A hydrophobic strand flanked by charged side chains poses a mixed chemical problem: a binder must satisfy exposed backbone groups, cover nonpolar surface and accommodate nearby arginines and lysines. The site studied here was such a surface, on a bacterial phospholipase/carboxylesterase/thioesterase domain-containing protein.

Target sequence: MTIDDVKRSALVFSPSNPGDAKLALIFVFHGRGDDSGKFARAVKLHKDWKDAVVVYPRGLRIDTQPPMRGWQGRVGQYADRDLKFTDRLLQRLKTMFDVDPQKTYVAGFSNGGHFTFLLLKERTDSFVAFAVIGALQPDFQSEKSPRPFFFLFGRGEGTQYQDQWVDTVKALARHNQASGEQTDYEDCCTLLYPKPGGAMMVYGLYNAGHVWPNRGNERLLRFFTQASSDIRIAGSGKK

Starting 73-residue minibinder: MKRYNFFSDKSREKMKEILKKEFPDESDEEIEEMLEELKKIFKEENIDTPPYDPGYRLYFISDNGPILITAPR

A model of the two together, with the target as the first chain:
Amino acid sequence: MTIDDVKRSALVFSPSNPGDAKLALIFVFHGRGDDSGKFARAVKLHKDWKDAVVVYPRGLRIDTQPPMRGWQGRVGQYADRDLKFTDRLLQRLKTMFDVDPQKTYVAGFSNGGHFTFLLLKERTDSFVAFAVIGALQPDFQSEKSPRPFFFLFGRGEGTQYQDQWVDTVKALARHNQASGEQTDYEDCCTLLYPKPGGAMMVYGLYNAGHVWPNRGNERLLRFFTQASSDIRIAGSGKK
Amino acid sequence: MKRYNFFSDKSREKMKEILKKEFPDESDEEIEEMLEELKKIFKEENIDTPPYDPGYRLYFISDNGPILITAPR
């Protein structure tokens, strides 16, 4: 597909035999210096999620030295090529597959995680839930609606990131109005329950460095499934 | 929609021609890297016995529509 005369691509994995049920759709954005093929082989989310179309978009070169593949970090950067690409890719996939609009998700790792924060701000209504792994944004703020959010960071990334990690958790919790009741979530994480009008948030640390974590796929699958189920419960019961 | 058995040398060369047309600004080395990553995806599936189905279909999205990439039969 062509965005502003630049050709773009993605790898897309769909179930071989989807049946009659509508499919989940998940975008997984790779980190700086990676690409869709290498990331798909490393992550393998498509092997763990049998009722989803799993999409690995391919980044373009960004202003690193040397130039590496990655994503825009702010509105206006690279003429919004990556936001435009995400829109067109999402539109194309909805025509190719019978996708459930209440099961459309996005996750990002590292530089792709920063792009996922940008998508939360600039494409809030295109996805029902968001996940960021291995990226921090301590100054995050948005006037857009809160969305269910899953936030993981590696313990091995370094102690110099501790304050930024804490501030990122606080910024997301404030945005989601999720500062009250909490509980353990998995063996990694904390679930923060929202006030009315807010959205749930899960955050945690994993025992690795700057890599896609072991058990990351099962935790994402559970979180996204719960996020879509809670939307239906809230819509029917009004809490 | 085009279909390619990626382990065939003839199908690999056809896919290479398509990628060069779709990505004229990419170097030959980058095109070869894309082809090798696609090949590695299927090698890791270890689909040597019937039904020869890894449980998913793989599409490469391009301007001319999706390209379905298949394993050997």

All structures and binding outcomes described here were computed predictions, not measurements. In the starting model, the binder's second strand paired with target residues A10 to S14, while its second helix lay against target L11, F13 and R41. Each variant was built on the current lead, initially this design, and compared with it.

## Variant 1

With I18L, K20R and G55S, predicted binding was weaker. Binder positions 18 and 20 made no lasting target contact. S55 kept glycine's backbone hydrogen bond to target S16, but binder D53 lost its bond to that residue and P54 gained one, suggesting a rearranged loop.

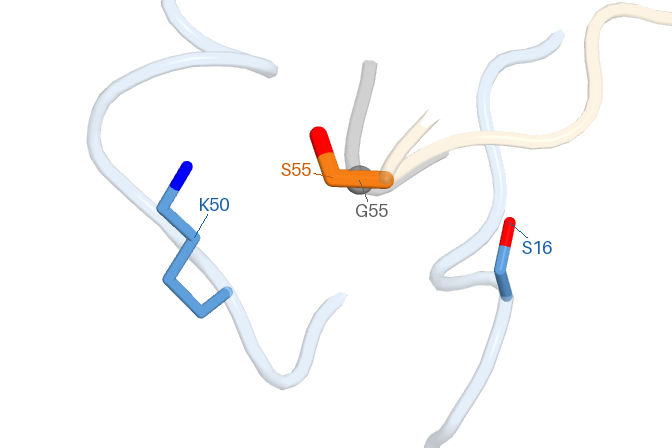
G55S near target S16 and K50, with the old side chain gray, the new one orange and target residues blue. Here and below, any dashes link polar atoms that lie close in one sampled model; the text follows the consensus of the predictions, so the two can differ.

## Variant 2

E30K and P66E came out far behind in the prediction, with no reliable placement of the binder. Binder E30 had formed salt bridges with target R61 and R69, and P66 had rested on target M96. Either reversing a complementary charge or putting a carboxylate against methionine could have been costly.

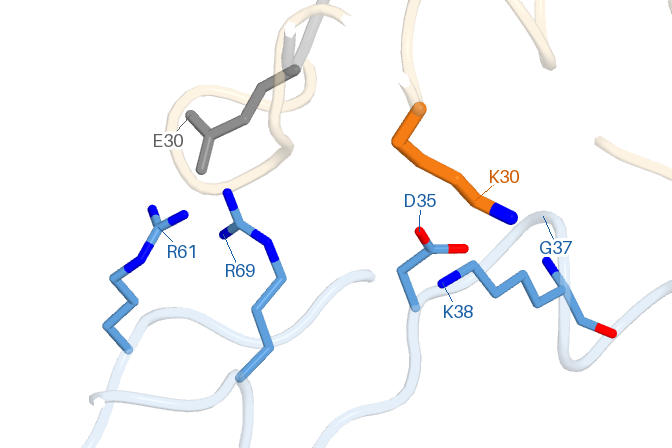
E30K laid onto the earlier design's pose, near target K38, R61 and R69.

## Variant 3

Y56N with R57T gave weaker predicted binding. Binder Y56 had lain against target F13 and H46. Asparagine still touched F13 and bonded to the H46 backbone, while T57 added bonds to target S16. These polar contacts may have been poor compensation for an aromatic ring.

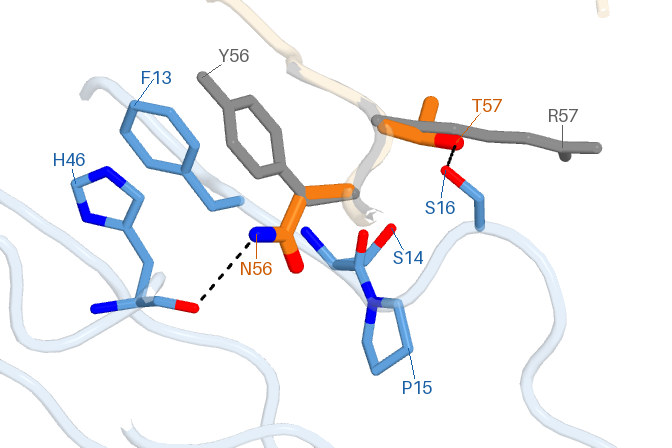
Y56N and R57T beside target F13, S14, S16 and H46.

## Variant 4

The pair E37Y and L38Y fell behind in the prediction. Tyrosine at binder position 38 touched target L11, as leucine had. Y37 lay against target G37, K38 and R41 but could not reproduce glutamate's salt bridge to R41, a plausible cost.

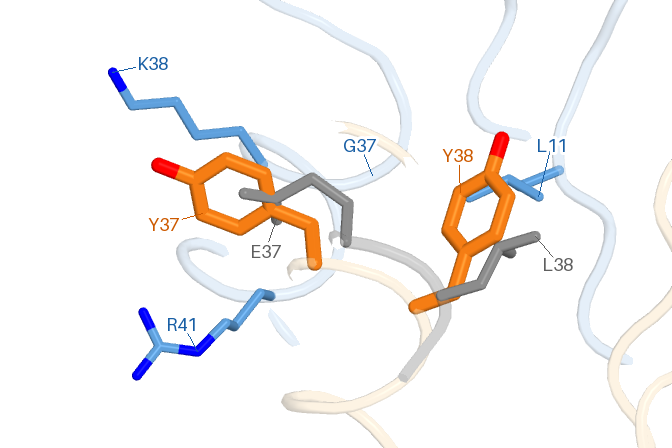
E37Y and L38Y with target L11, G37, K38 and R41.

## Variant 5

Combining E37Y with I41Y made predicted binding much weaker. Binder position 37 again lost its salt bridge, and now touched only target K38. Y41 retained isoleucine's contacts with target F13 and R41 and added a hydrogen bond to target H46. The paired rings may have been too bulky for this helix face.

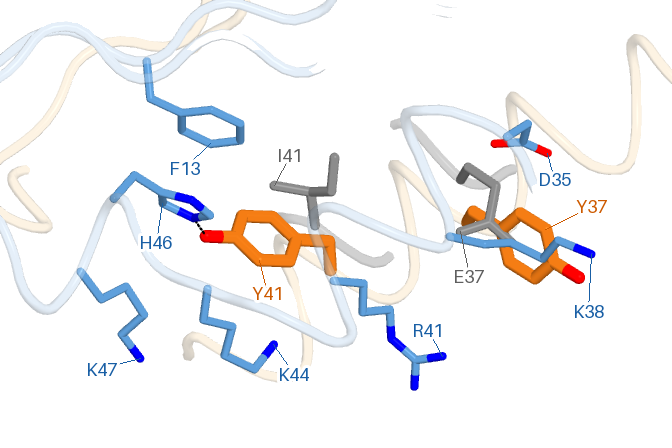
I41Y and E37Y near target F13, K38, R41 and H46.

## Variant 6

E37Q, E44K and R57I together came out behind in the prediction. Binder Q37 replaced the salt bridge to target R41 with a hydrogen bond, and I57 kept the strand pairing. Binder E44 had bridged target R41 and K44, whereas lysine there faced a like charge. Reduced charge complementarity was a likely explanation.

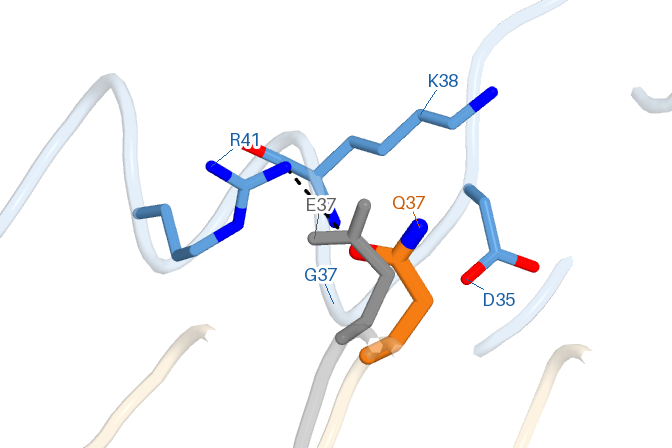
E37Q near target D35, G37, K38 and R41.

## Variant 7

With E37D and K40L, predicted binding was stronger. The shorter binder D37 preserved the salt bridge to target R41 and also lay against it. Binder K40 had put a positive charge beside that arginine; leucine kept the contact without the charge, probably relieving repulsion. Both edits were carried forward in the new current lead.

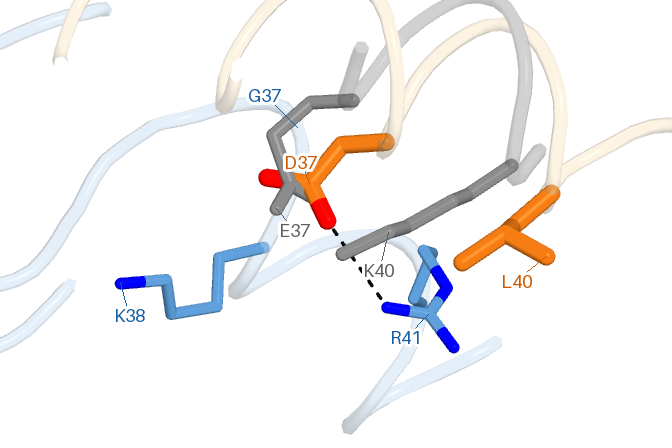
E37D and K40L with target G37, K38 and R41.

## Variant 8

D25N, G55L and Y56Q finished far behind in the prediction. Binder position 25 remained without a lasting contact, and L55 kept the backbone bond to target S16. Q56 left target F13, instead touching target K50 and bonding to the H46 backbone. Lost aromatic contact, a disturbed loop or both could have been responsible.

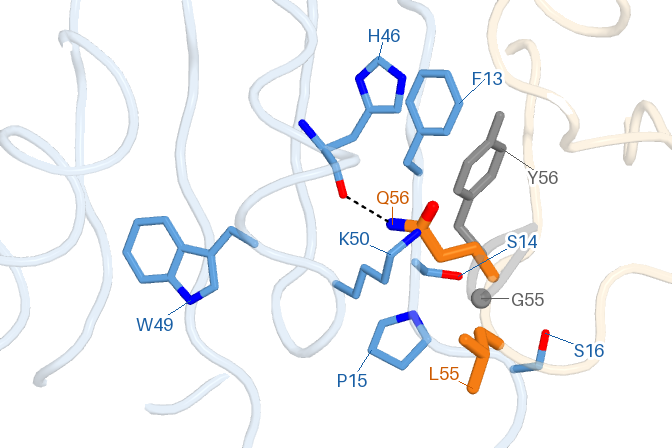
Y56Q and G55L near target F13, S16, H46 and K50.

## Variant 9

For T49A with G55L, predicted binding was much weaker, even with binder Y56 retained. Position 49 had no persistent target contact. As with serine at 55, binder P54 replaced D53 in bonding to target S16. Glycine permits backbone angles unfavorable to other residues, and this loop may have needed that freedom.

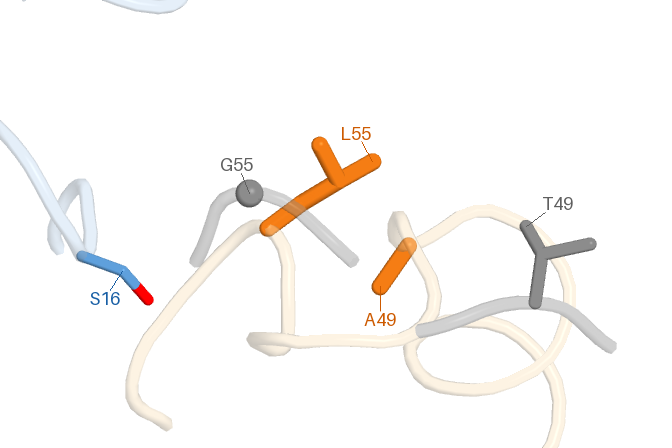
G55L and T49A, with target S16.

## Variant 10

R57K, I61V and P66V left predicted binding about the same, and were not kept. Binder positions 57 and 61 retained their backbone bonds to target S14 and A10. V61 no longer reached target R92 but still touched V12 and M96, and V66 took over proline's contact with M96. These conservative changes appeared tolerable together.

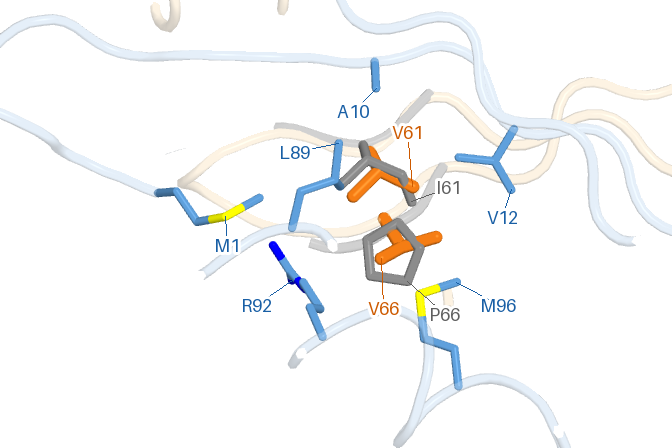
I61V and P66V near target A10, V12, R92 and M96.

## Variant 11

G55L and Y56Q, this time alone, came out far behind in the prediction. Binder Q56 again exchanged contact with target F13 for target K50, and binder D53 released target S16. D25N had therefore not been necessary for the large decline in variant 8.

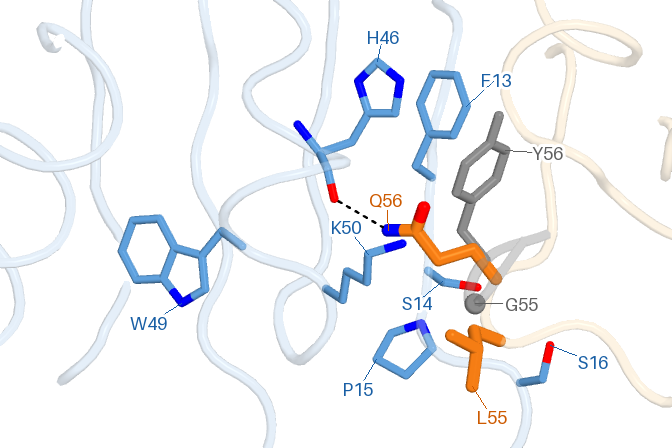
Y56Q and G55L beside target F13, S16, H46 and K50.

## Variant 12

Predicted binding was weaker with F23Y and E44P. Binder F23 had only grazed target S9 and R58; tyrosine hydrogen-bonded to S9 and lay against R58. P44, however, gave up the salt bridges to target R41 and K44, and proline tends to disrupt helices, making it the likelier liability.

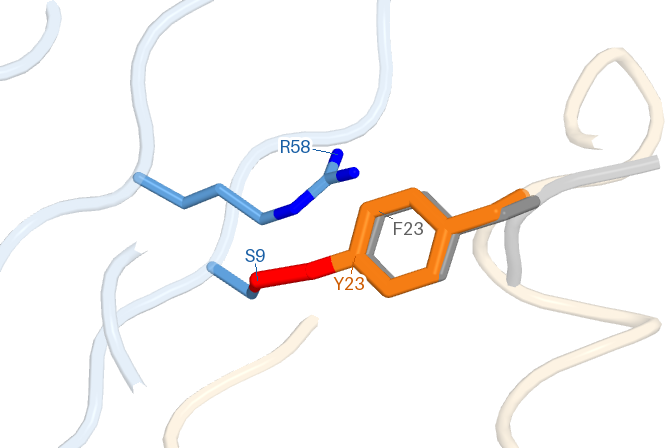
F23Y with target S9 and R58.

## Variant 13

The combination G55L, I61V and G65A fell far behind in the prediction. Binder V61 behaved as in variant 10, and A65, like glycine, merely brushed target R92. With L55, the bond to target S16 again passed from binder D53 to P54. Suspicion fell mainly on G55L, which had repeatedly accompanied large declines.

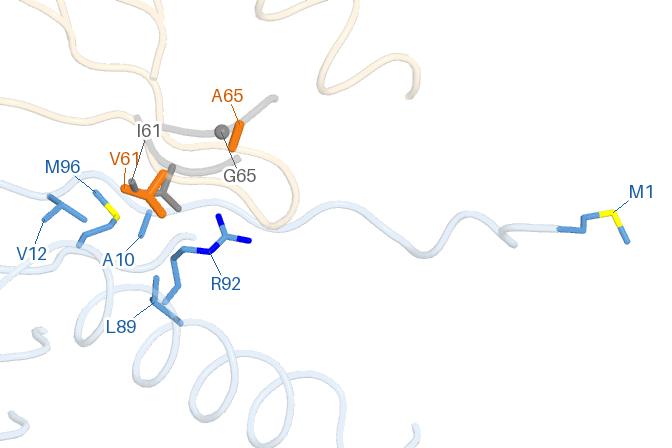
I61V and G65A near target A10, V12, R92 and M96.

## Variant 14

E44Y with Y56T weakened predicted binding. Binder Y44 surrendered the salt bridges and only skimmed target K47. T56 still touched target F13 but no longer reached H46. Binder E45 switched its salt bridge from target K47 to K44, apparently without making up for the losses.

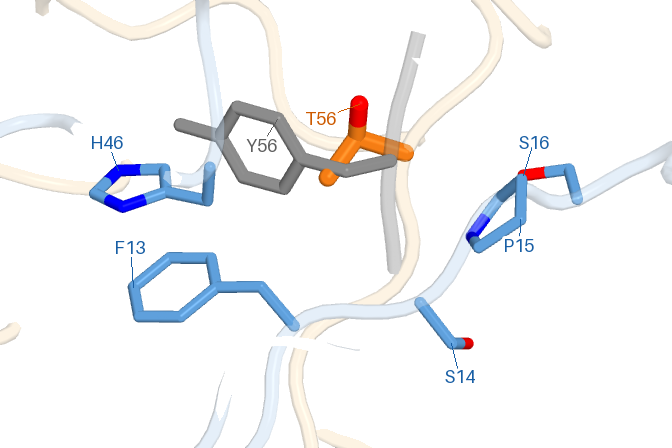
Y56T near target F13, S16 and H46.

## Variant 15

R57T and Y59K came out behind in the prediction. Both binder positions kept their backbone bonds, to target S14 and V12 respectively, but lysine lost tyrosine's contact with target F97. Strand pairing was seemingly insufficient without that nonpolar contact.

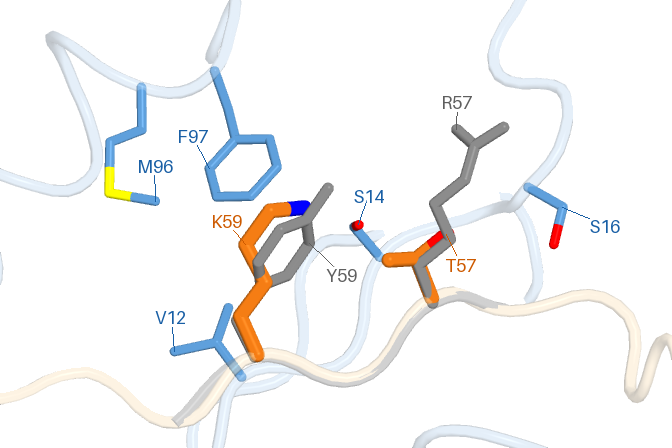
Y59K and R57T with target V12, S14, M96 and F97.

## Variant 16

With E45Y, Y59R and P66S, predicted binding was much weaker. Binder Y45 touched target K47 but lacked glutamate's salt bridge. R59 retained contact with target F97 and bonded to S14, while S66 hardly reached target M96. Ionic and nonpolar contacts suffered together, so no single cause could be assigned.

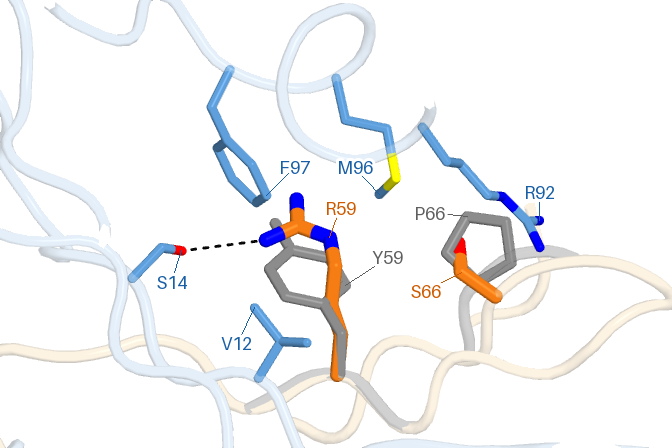
Y59R and P66S near target S14, R92, M96 and F97.

## Variant 17

E45Y, G65W and P66L ended far behind in the prediction, and the binder's position was too uncertain to interpret new contacts. The edits removed the carboxylate that had paired with target K47 and added bulk near target R92 and M96, where crowding was possible.

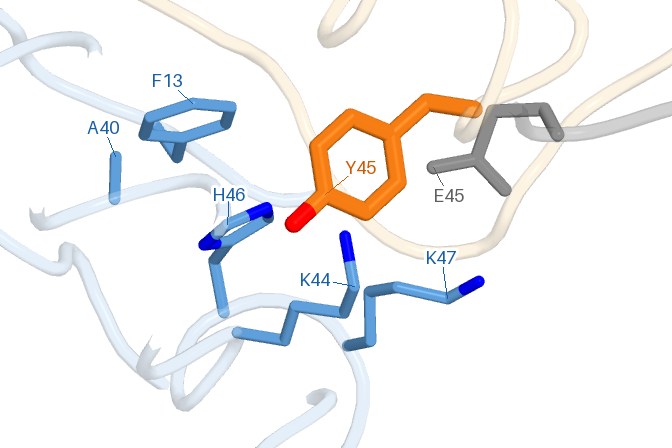
E45Y laid onto the earlier design's pose, near target K44, H46 and K47.

## Variant 18

F23H, L38F and R57Q came out ahead in the prediction, and all were kept. Binder H23 hydrogen-bonded to target S9 and lay against R58, which phenylalanine had only grazed. F38 presented a larger nonpolar surface than leucine to target L11. Q57 preserved the backbone bond to target S14 while removing a positive charge near a basic surface. Each could have contributed, but none was tested alone.

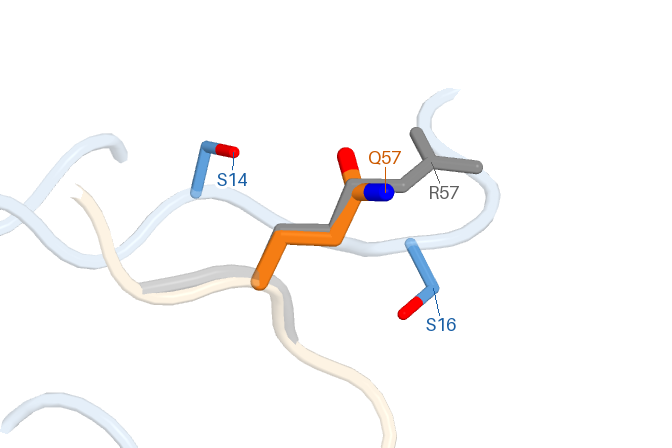
R57Q with target S14 and S16.

## What the predictions favor

The best design was variant 18, carrying F23H, E37D, L38F, K40L and R57Q. Its interface was confidently modelled, and its predicted binding was much stronger than that of the starting design.

Final sequence: MKRYNFFSDKSREKMKEILKKEHPDESDEEIEEMLEDFKLIFKEENIDTPPYDPGYQLYFISDNGPILITAPR

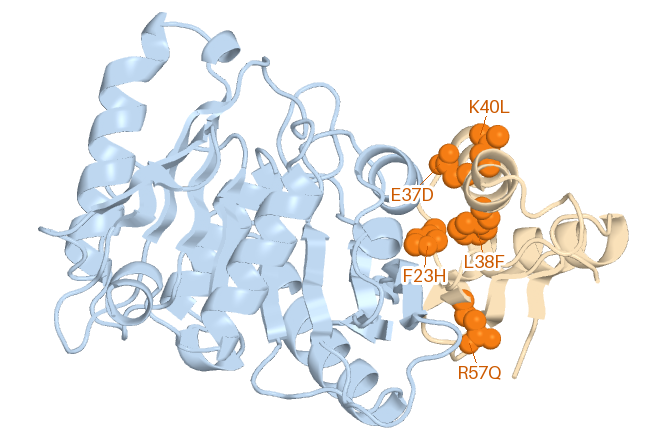
The final complex, with the target pale blue, the binder pale orange and side chains that differ from the start as orange spheres.

The predictions favor a binder strand whose backbone at 57, 59 and 61 pairs with target S14, V12 and A10, preceded by glycine at 55. Around it they favor nonpolar cover: binder F38, I41, Y56, L58 and F60 over target L11 and F13, Y59 against target F97, and compact residues at 61 and 66 against target M96. Binder position 57 appears more permissive, and histidine at 23 offers a polar ring to target S9 and R58.

At the edges, the favored pattern is acidic: binder E26 and E30 facing target R61 and R69, and D37, E44 and E45 facing target R41, K44 and K47, with an uncharged residue at binder position 40. Although edits were always tested in combination, the predictions argue against removing those acids, replacing binder G55, or trading binder Y56 and Y59 for smaller polar or basic side chains.